Student: The target is a CoaE-domain-containing protein from Saccharomycetales: MLVIGLTGGIATGKSTVSKNLLIQGIPVVDADTIAREVVEPGRRAHKQVVEAFDLQVPDLLDEGGRLNRAALGQAVFGNSERLKTLNKIVHGAVKREIARQLFWTYVSGASMAVLDVPLLFEAGLDHICGVTISVSTDDTTQLKRLLERNPELSEEDAKKRILSQLPMEVRDSKADKVIDNNGSLEELHEKTIAIMEDLRPCRLWTILEWFPPFGIFVAVTTVTIRALKSSIRAREQRKEKTN

The starting minibinder is: SLEEYFDKLLDFQQSFRKNGGSGDEFMKLLFAMFTFFAKLLNDPELRDDFDDAFDDDFDGPHSFINYWLSQ

Co-folded model of the target and the binder:
């Protein structure tokens, strides 16, 4: 199964592309939805956070029993051990749920699945993708659309939100393909369809992937190569800074 | 270069995924993937790079958890 990583900056139209793909019958694994759901009351990660932080965080739970992220944020601020513990619990749960949903998508016979992740490269989730796609706009279009979506924001606060993310140019350079969304919704839809038809596995490959040892071998090869590329680039960047 | 080697292998895999090929081309793809793992197993520097890639602290600050806390 081809895992397509879909990413993009705030207000670039990533969610519109994701929705379009879902309407076309391509399964979508939404990492933001997963990140909210895996920590809901009654979930394993919720229990793990409560066990780790209950004595340390007085307002850990809100009135509905959900985690108080502001209280957790203050409790881990400046404390690397607490931050590591929280990250291991929450990010671990998110990764496990992504893997679970991708597994069930594969056994359902899907030839392609979309992994929808705002922080695809920053979280290292690009490593599990066969192909990565960045939804992109110019800076003017991004700012305009963010202000239209969130009219309560000042222009300065909107710019701060944009600047808190990976620069658009850096994200686009890391991605295998870029969808430009400076035009109409119809143009975005056409570009989305064209890319999906370009990526669609042939029938022979789809049949071969229904044999699990082959599908696993391909997946492990892809993950290992992408992980090595990322590690080698990071090592080379460290060498350049020390020279 | 290693990056060119990795890119050629990924491109070969993607080309076969999209277009298919002959039985000989399929066997070449399988051989290329097996050769990659043989290279990894016999190169201590590549094994170190692989181990570093799966260290949660390897890529710098905890970007995921900071994003999650900001929502």
């Amino acid at each position: 199964m081809l895992v397509i990583g879909l990413t993009g900056g705030i207000a670039t139209g990533k969610s519109t592309v994701s929705k379009n793909l879902l309407i076309q019958g391509i399964p979508v694994v939404d990492a933001d939805t997963i990140a909210r759901e895996v920590v809901e009351p009654g979930r394993r990660a919720h229990k793990q956070v409560v066990e780790a932080f209950d004595l340390q965080v007085p307002d850990l739970l809100d009135e509905g029993g959900r985690l108080n992220r502001a209280a957790l944020g203050q409790a881990v601020f400046g404390n690397s051990e607490r931050l590591k513990t929280l990250n291991k619990i929450v990010h671990g749960a998110v990764k496990r749920e992504i893997a679970r949903q991708l597994f069930w998508t594969y056994v359902s016979g899907a030839s392609m699945a979309v992994l929808d992740v705002p922080l695809l490269f920053e979280a290292g989730l690009d490593h599990i993708c066969g192909v990565t796609i960045s939804v992109s706009t110019d800076d003017t279009t991004q700012l305009k659309r963010l202000l239209e979506r969130n009219p309560e924001l000042s222009e300065e606060d909107a710019k701060k939100r944009i600047l808190s993310q990976l620069p658009m140019e850096v994200r686009d350079s890391k991605a295998d393909k870029v969808i430009d969304n400076n035009g109409s919704l119809e143009e975005l839809h056409e570009k989305t369809i064209a890319i999906m038809e370009d990526l669609r596995p042939c029938r022979l490959w789809t049949i071969l992937e229904w044999f699990p040892p082959f599908g696993i071998f391909v997946a492990v090869t892809t993950v290992t190569i992408r992980a090595l590329k990322s590690s080698i680039r990071a090592r080379e960047q460290r060498k350049e800074k020390t020279n | 270069s290693l990056e060119e080697y990795f890119d050629k292998l990924l491109d070969f895999q993607q080309s076969f995924r999209k277009n298919g090929g002959s039985g000989d081309e399929f066997m070449k793809l399988l051989f290329a993937m097996f050769t990659f793992f043989a290279k990894l197993l016999n190169d201590p520097e590549l094994r170190d790079d692989f181990d570093d890639a799966f260290d949660d602290d390897f890529d710098g600050p905890h970007s995921f958890i900071n994003y999650w806390l900001s929502q």

Tutor: Every structure and outcome here is a computed prediction, unconfirmed by experiment.

Student: Do the binder mutations F26R and W68Y improve predicted affinity?

Tutor: No, it drops sharply. Binder F26 packs against target L208 and F214, while arginine only grazes that area. Tyrosine at 68 loses tryptophan's contact with target L72 and its hydrogen bond to the A35 backbone. Either loss could matter.

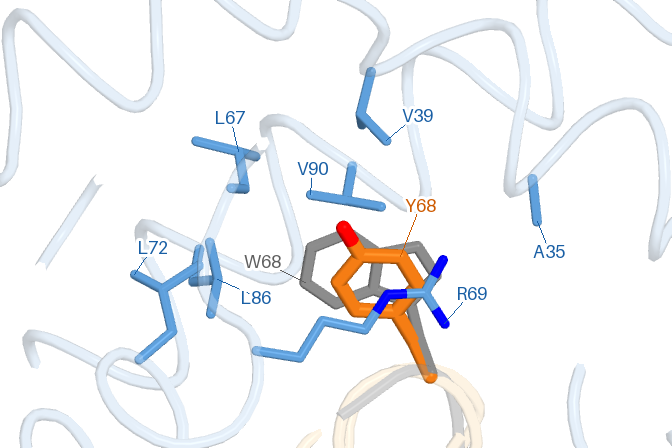
W68Y near target A35, V39, R69 and L72, with the old side chain gray, the new one orange and target residues blue. These views use one predicted model apiece and draw its polar contacts as dashes; the text counts only contacts that most of the models share.

Student: Might the F6L, L29M variant be expected to bind more poorly?

Tutor: No, binding should be similar. Leucine at 6 loses target I232 but keeps I225, L228 and K229, and methionine still meets target W205. Both sites seem to tolerate another hydrophobic shape.

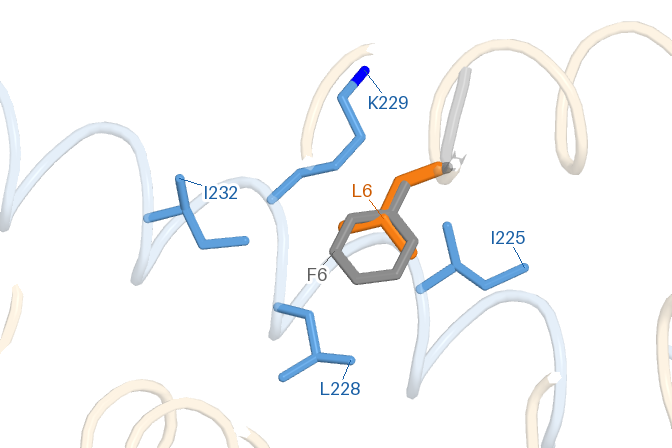
F6L beside target I225, L228, K229 and I232.

Student: Is L10E with D59E favourable or unfavourable for binding?

Tutor: Favourable, as modelled, so this becomes the running best. Glutamate at 10 gives up target T222, keeps I225 and adds salt bridges to R226 and K229, plausibly suiting this partly basic surface. In the binder's loop, D59 hardly reaches the target, whereas E59 hydrogen-bonds to target S80. Either mutation could be responsible.

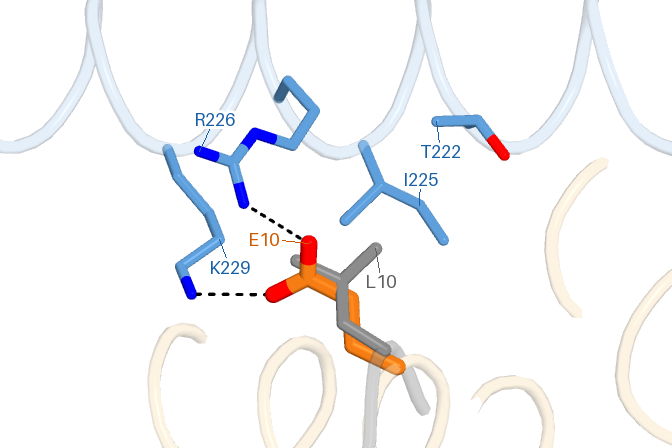
L10E beside target T222, I225, R226 and K229.

Student: Does adding D56E and I65K improve affinity?

Tutor: No, predicted affinity falls. Binder D56 hydrogen-bonds to target N87 and H91, but the longer glutamate finds no stable partner. Lysine at 65 loses target L86 and brings charge to a largely hydrophobic patch.

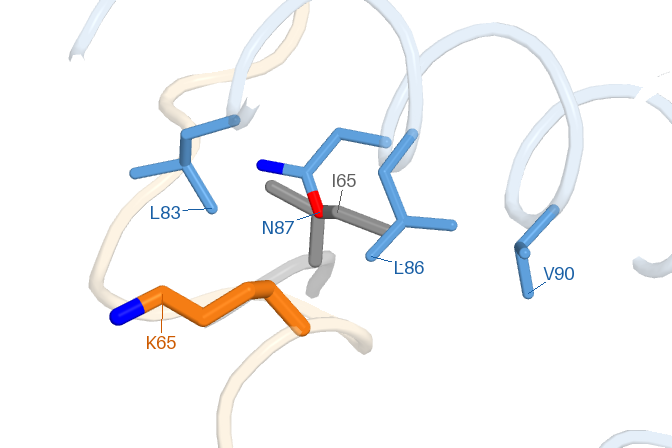
I65K beside target L83, L86 and N87.

Student: Might D7F with K18W bind more poorly than the running best?

Tutor: Yes, poorer binding is expected. Two salt bridges disappear, binder D7 to target K229 and binder K18 to target D198. Tryptophan's new packing and hydrogen bond with target L199 apparently do not compensate.

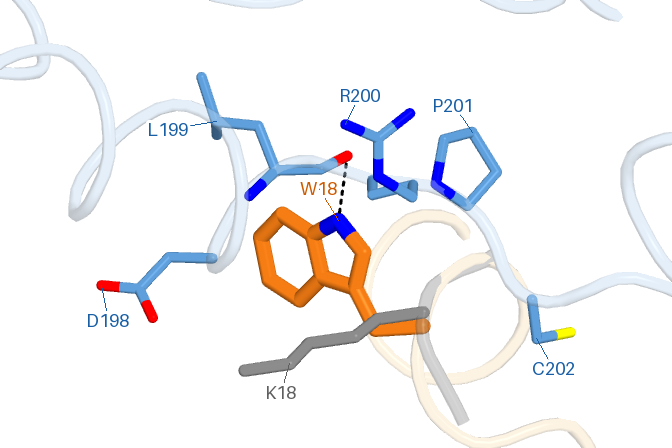
K18W beside target D198 and L199.

Student: Is R17Q with D52A favourable or unfavourable?

Tutor: Neither; it looks neutral in the prediction. Glutamine loses target L2 but keeps P201, W205 and the backbone-to-backbone hydrogen bond with C202. Binder position 52 only brushes target S231 either way.

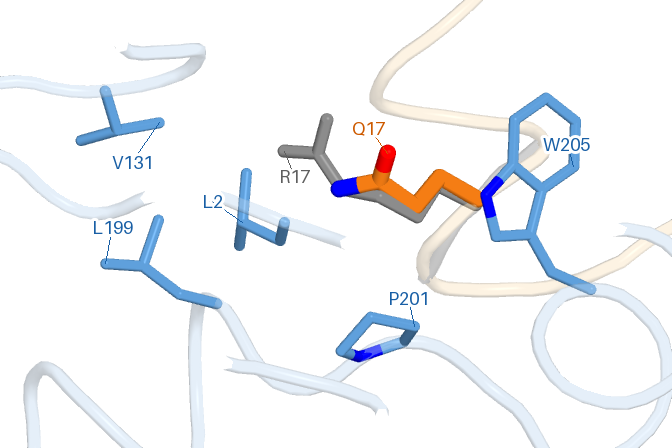
R17Q beside target L2, P201 and W205.

Student: Do F36L and F37H improve affinity?

Tutor: Yes, predicted affinity rises, making this the running best. In the binder's second helix, leucine keeps target T224 and I225 but drops T221 and L228. Histidine loses target T224, retains F217, V220 and T221, and gains a hydrogen bond to T221. A polar ring may suit that threonine, though neither mutation appears alone.

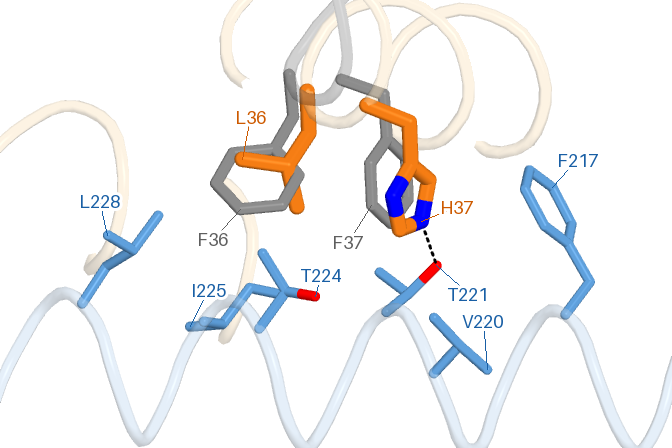
F36L and F37H beside target F217, V220, T221, T224 and I225.

Student: Should Q13L with H62N bind more poorly?

Tutor: No, it should bind about as well. Leucine keeps target W205 but cannot hydrogen-bond to T222 as glutamine does. Asparagine largely gives up histidine's contacts with target E122, S164, Q165 and L166. These interactions appear dispensable.

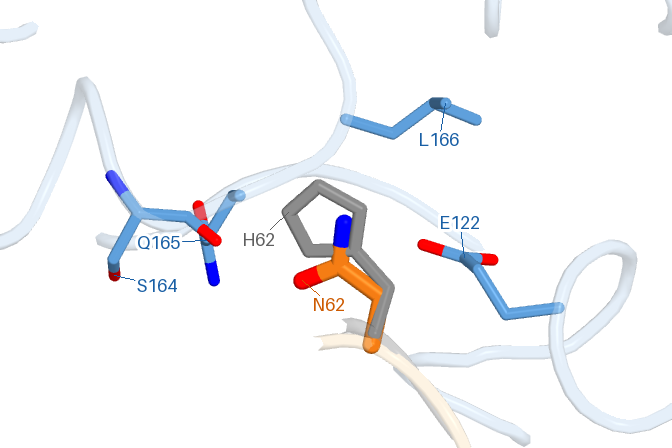
H62N beside target E122, S164, Q165 and L166.

Student: How would you class R17L with A53F?

Tutor: As strongly unfavourable in the prediction, with no reliable placement of the binder. In the running best, binder R17 lies against target L2, P201 and W205, and A53 sits by target H127 and A227. Phenylalanine might crowd that spot, but there are no dependable new contacts to check.

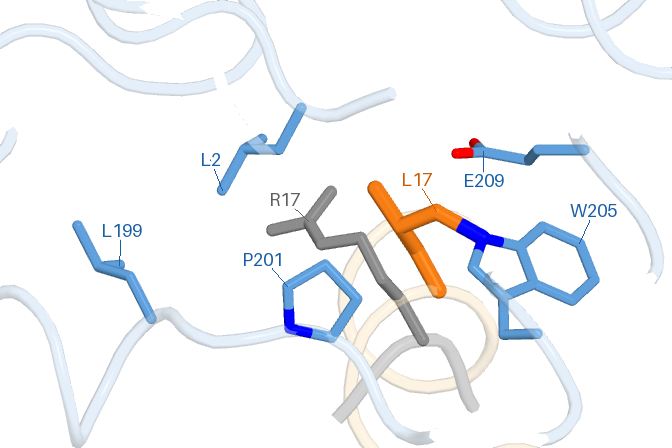
R17L with target L2, P201 and W205.

Student: Is affinity improved by K18I and Y67D?

Tutor: No, predicted affinity is steady. Isoleucine trades the salt bridge with target D198 for packing on L199. Aspartate loses tyrosine's hydrogen bond to target D32 but still touches L119. The contacts do not explain why this costs so little.

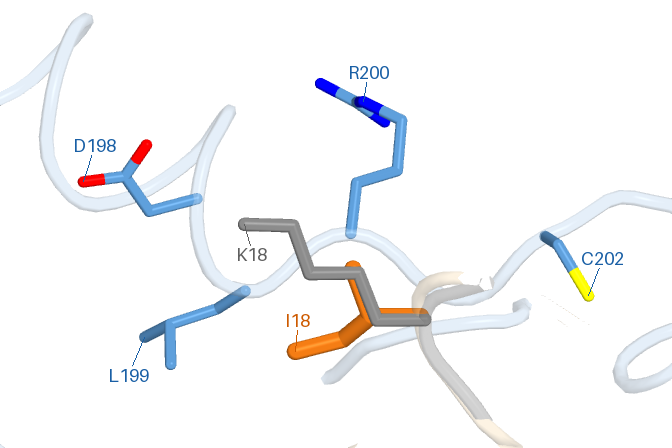
K18I beside target D198 and L199.

Student: Might R17F with L36S weaken binding?

Tutor: Yes, much poorer binding is expected, and the binder's position is again uncertain. Serine might fail to cover target T224 and I225 as leucine does, or phenylalanine might fit badly near target W205.

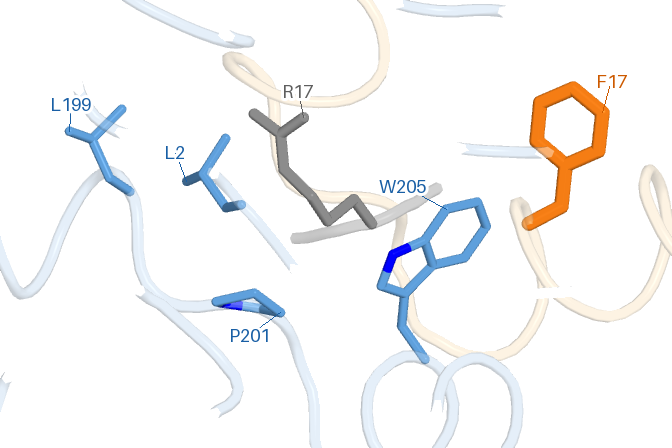
R17F laid onto the earlier design's pose, with target L2, P201 and W205.

Student: Is F54D with Y67R favourable or unfavourable?

Tutor: Unfavourable, as computed. Binder F54 packs against target H127 and A227, whereas aspartate makes no lasting contact. Arginine at 67 gains a salt bridge to target D32 and packs on P118 and L119, so the lost phenylalanine is the likelier cause.

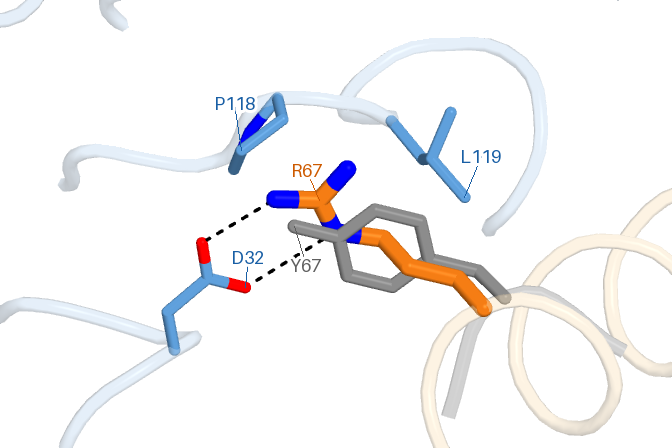
Y67R beside target D32, P118 and L119.

Student: Do Q13I and D49A raise affinity?

Tutor: No, it is predicted to hold level. Isoleucine keeps target W205 without the T222 hydrogen bond. Alanine loses target I232 and the R235 salt bridge but retains its backbone hydrogen bond to S231. Binder D52 now pairs with target R235, perhaps compensating.

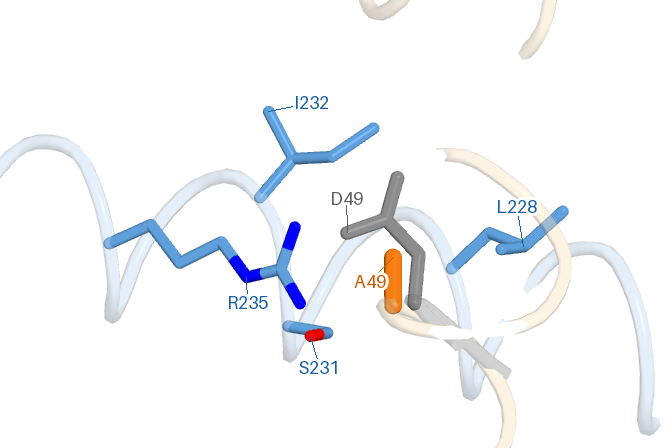
D49A beside target S231, I232 and R235.

Student: Would you expect R17Y with Y67F to bind more poorly?

Tutor: Yes, it should. Tyrosine at 17 adds contacts with target L199 and R200, but neighbouring binder K18 loses its salt bridge to target D198. Phenylalanine at 67 loses the hydrogen bond to target D32. Both interactions also vanish in the neutral K18I, Y67D variant, so the cause is unclear.

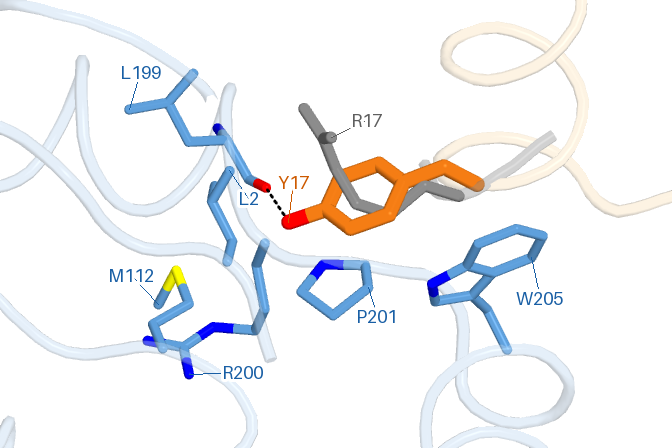
R17Y beside target L199, R200, P201 and W205.

Student: Is D56E with I65H favourable or unfavourable?

Tutor: The prediction is unfavourable. This time glutamate keeps the hydrogen bonds to target N87 and H91, while histidine retains only L83 of isoleucine's partners, target L83, L86 and N87. That points toward position 65, although D56E is shared with the I65K variant and cannot be excluded.

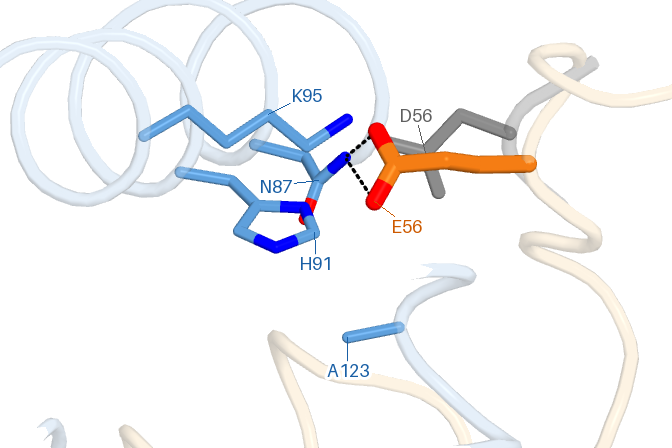
D56E beside target N87 and H91.

Student: Does R17L with I65S improve affinity?

Tutor: No, predicted affinity falls steeply. Serine hydrogen-bonds to target N87 but loses the packing on L83 and L86. Leucine at 17 ends up skimming target F214 and V218, and binder Q13 and L29 leave target W205, suggesting that the binder has shifted.

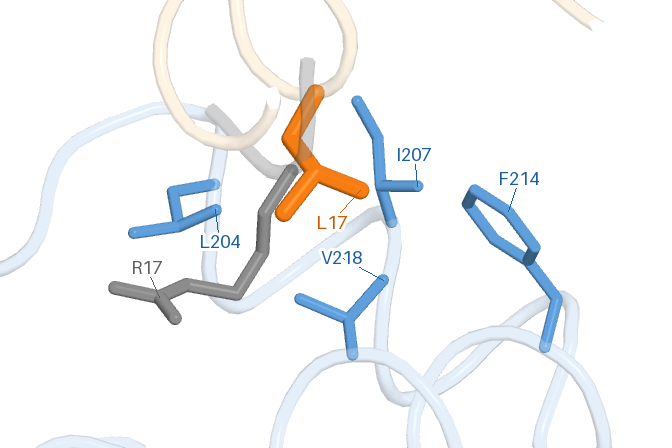
R17L near target F214 and V218, with the old binder laid onto the new pose.

Student: Might D7E with R17A bind more poorly?

Tutor: No, similar binding is expected. Glutamate moves the salt bridge from target K229 to R233. Alanine keeps target W205 and the backbone hydrogen bond to C202, suggesting that this backbone pairing matters more than arginine's side chain.

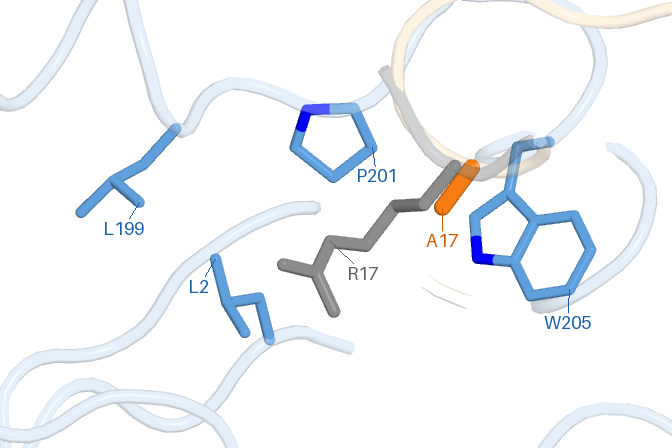
R17A beside target L2, P201 and W205.

Student: Which design is best overall?

Tutor: The one carrying L10E, F36L, F37H and D59E. It is predicted to bind far better than the start, with a confidently modelled interface.

Its sequence is: SLEEYFDKLEDFQQSFRKNGGSGDEFMKLLFAMFTLHAKLLNDPELRDDFDDAFDDDFEGPHSFINYWLSQ

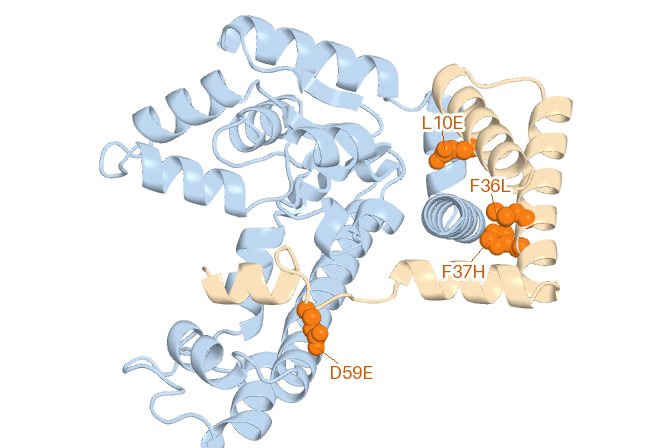
The final complex, with the target pale blue, the binder pale orange and side chains that differ from the start as orange spheres.

Student: What does this target want from a binder?

Tutor: The predictions favour two hydrophobic contact regions with polar partners around them, though paired mutations leave individual contributions uncertain. In one, binder positions 6, 26, 29, 33 and 36 offer nonpolar side chains to the target's helical stretch from W205 to I232. Nearby, they favour histidine at 37 for target T221, and acids at 7 and 10 for target R226, K229 and R233.

In the other, binder F64, I65, W68 and L69 cover the target surface around V39, L72, L83, L86 and V90, with hydrogen bonds alongside from binder D56 and E59. Between the regions, binder F54 rests on target H127 and A227.

Binder position 17 accepts arginine, glutamine or alanine with its backbone paired to target C202, but every variant with leucine or an aromatic there fares worse. The predictions also discourage polar or charged replacements at binder 26, 54 and 65 and, more tentatively, serine at 36, bulk at 53 and a smaller ring at 68.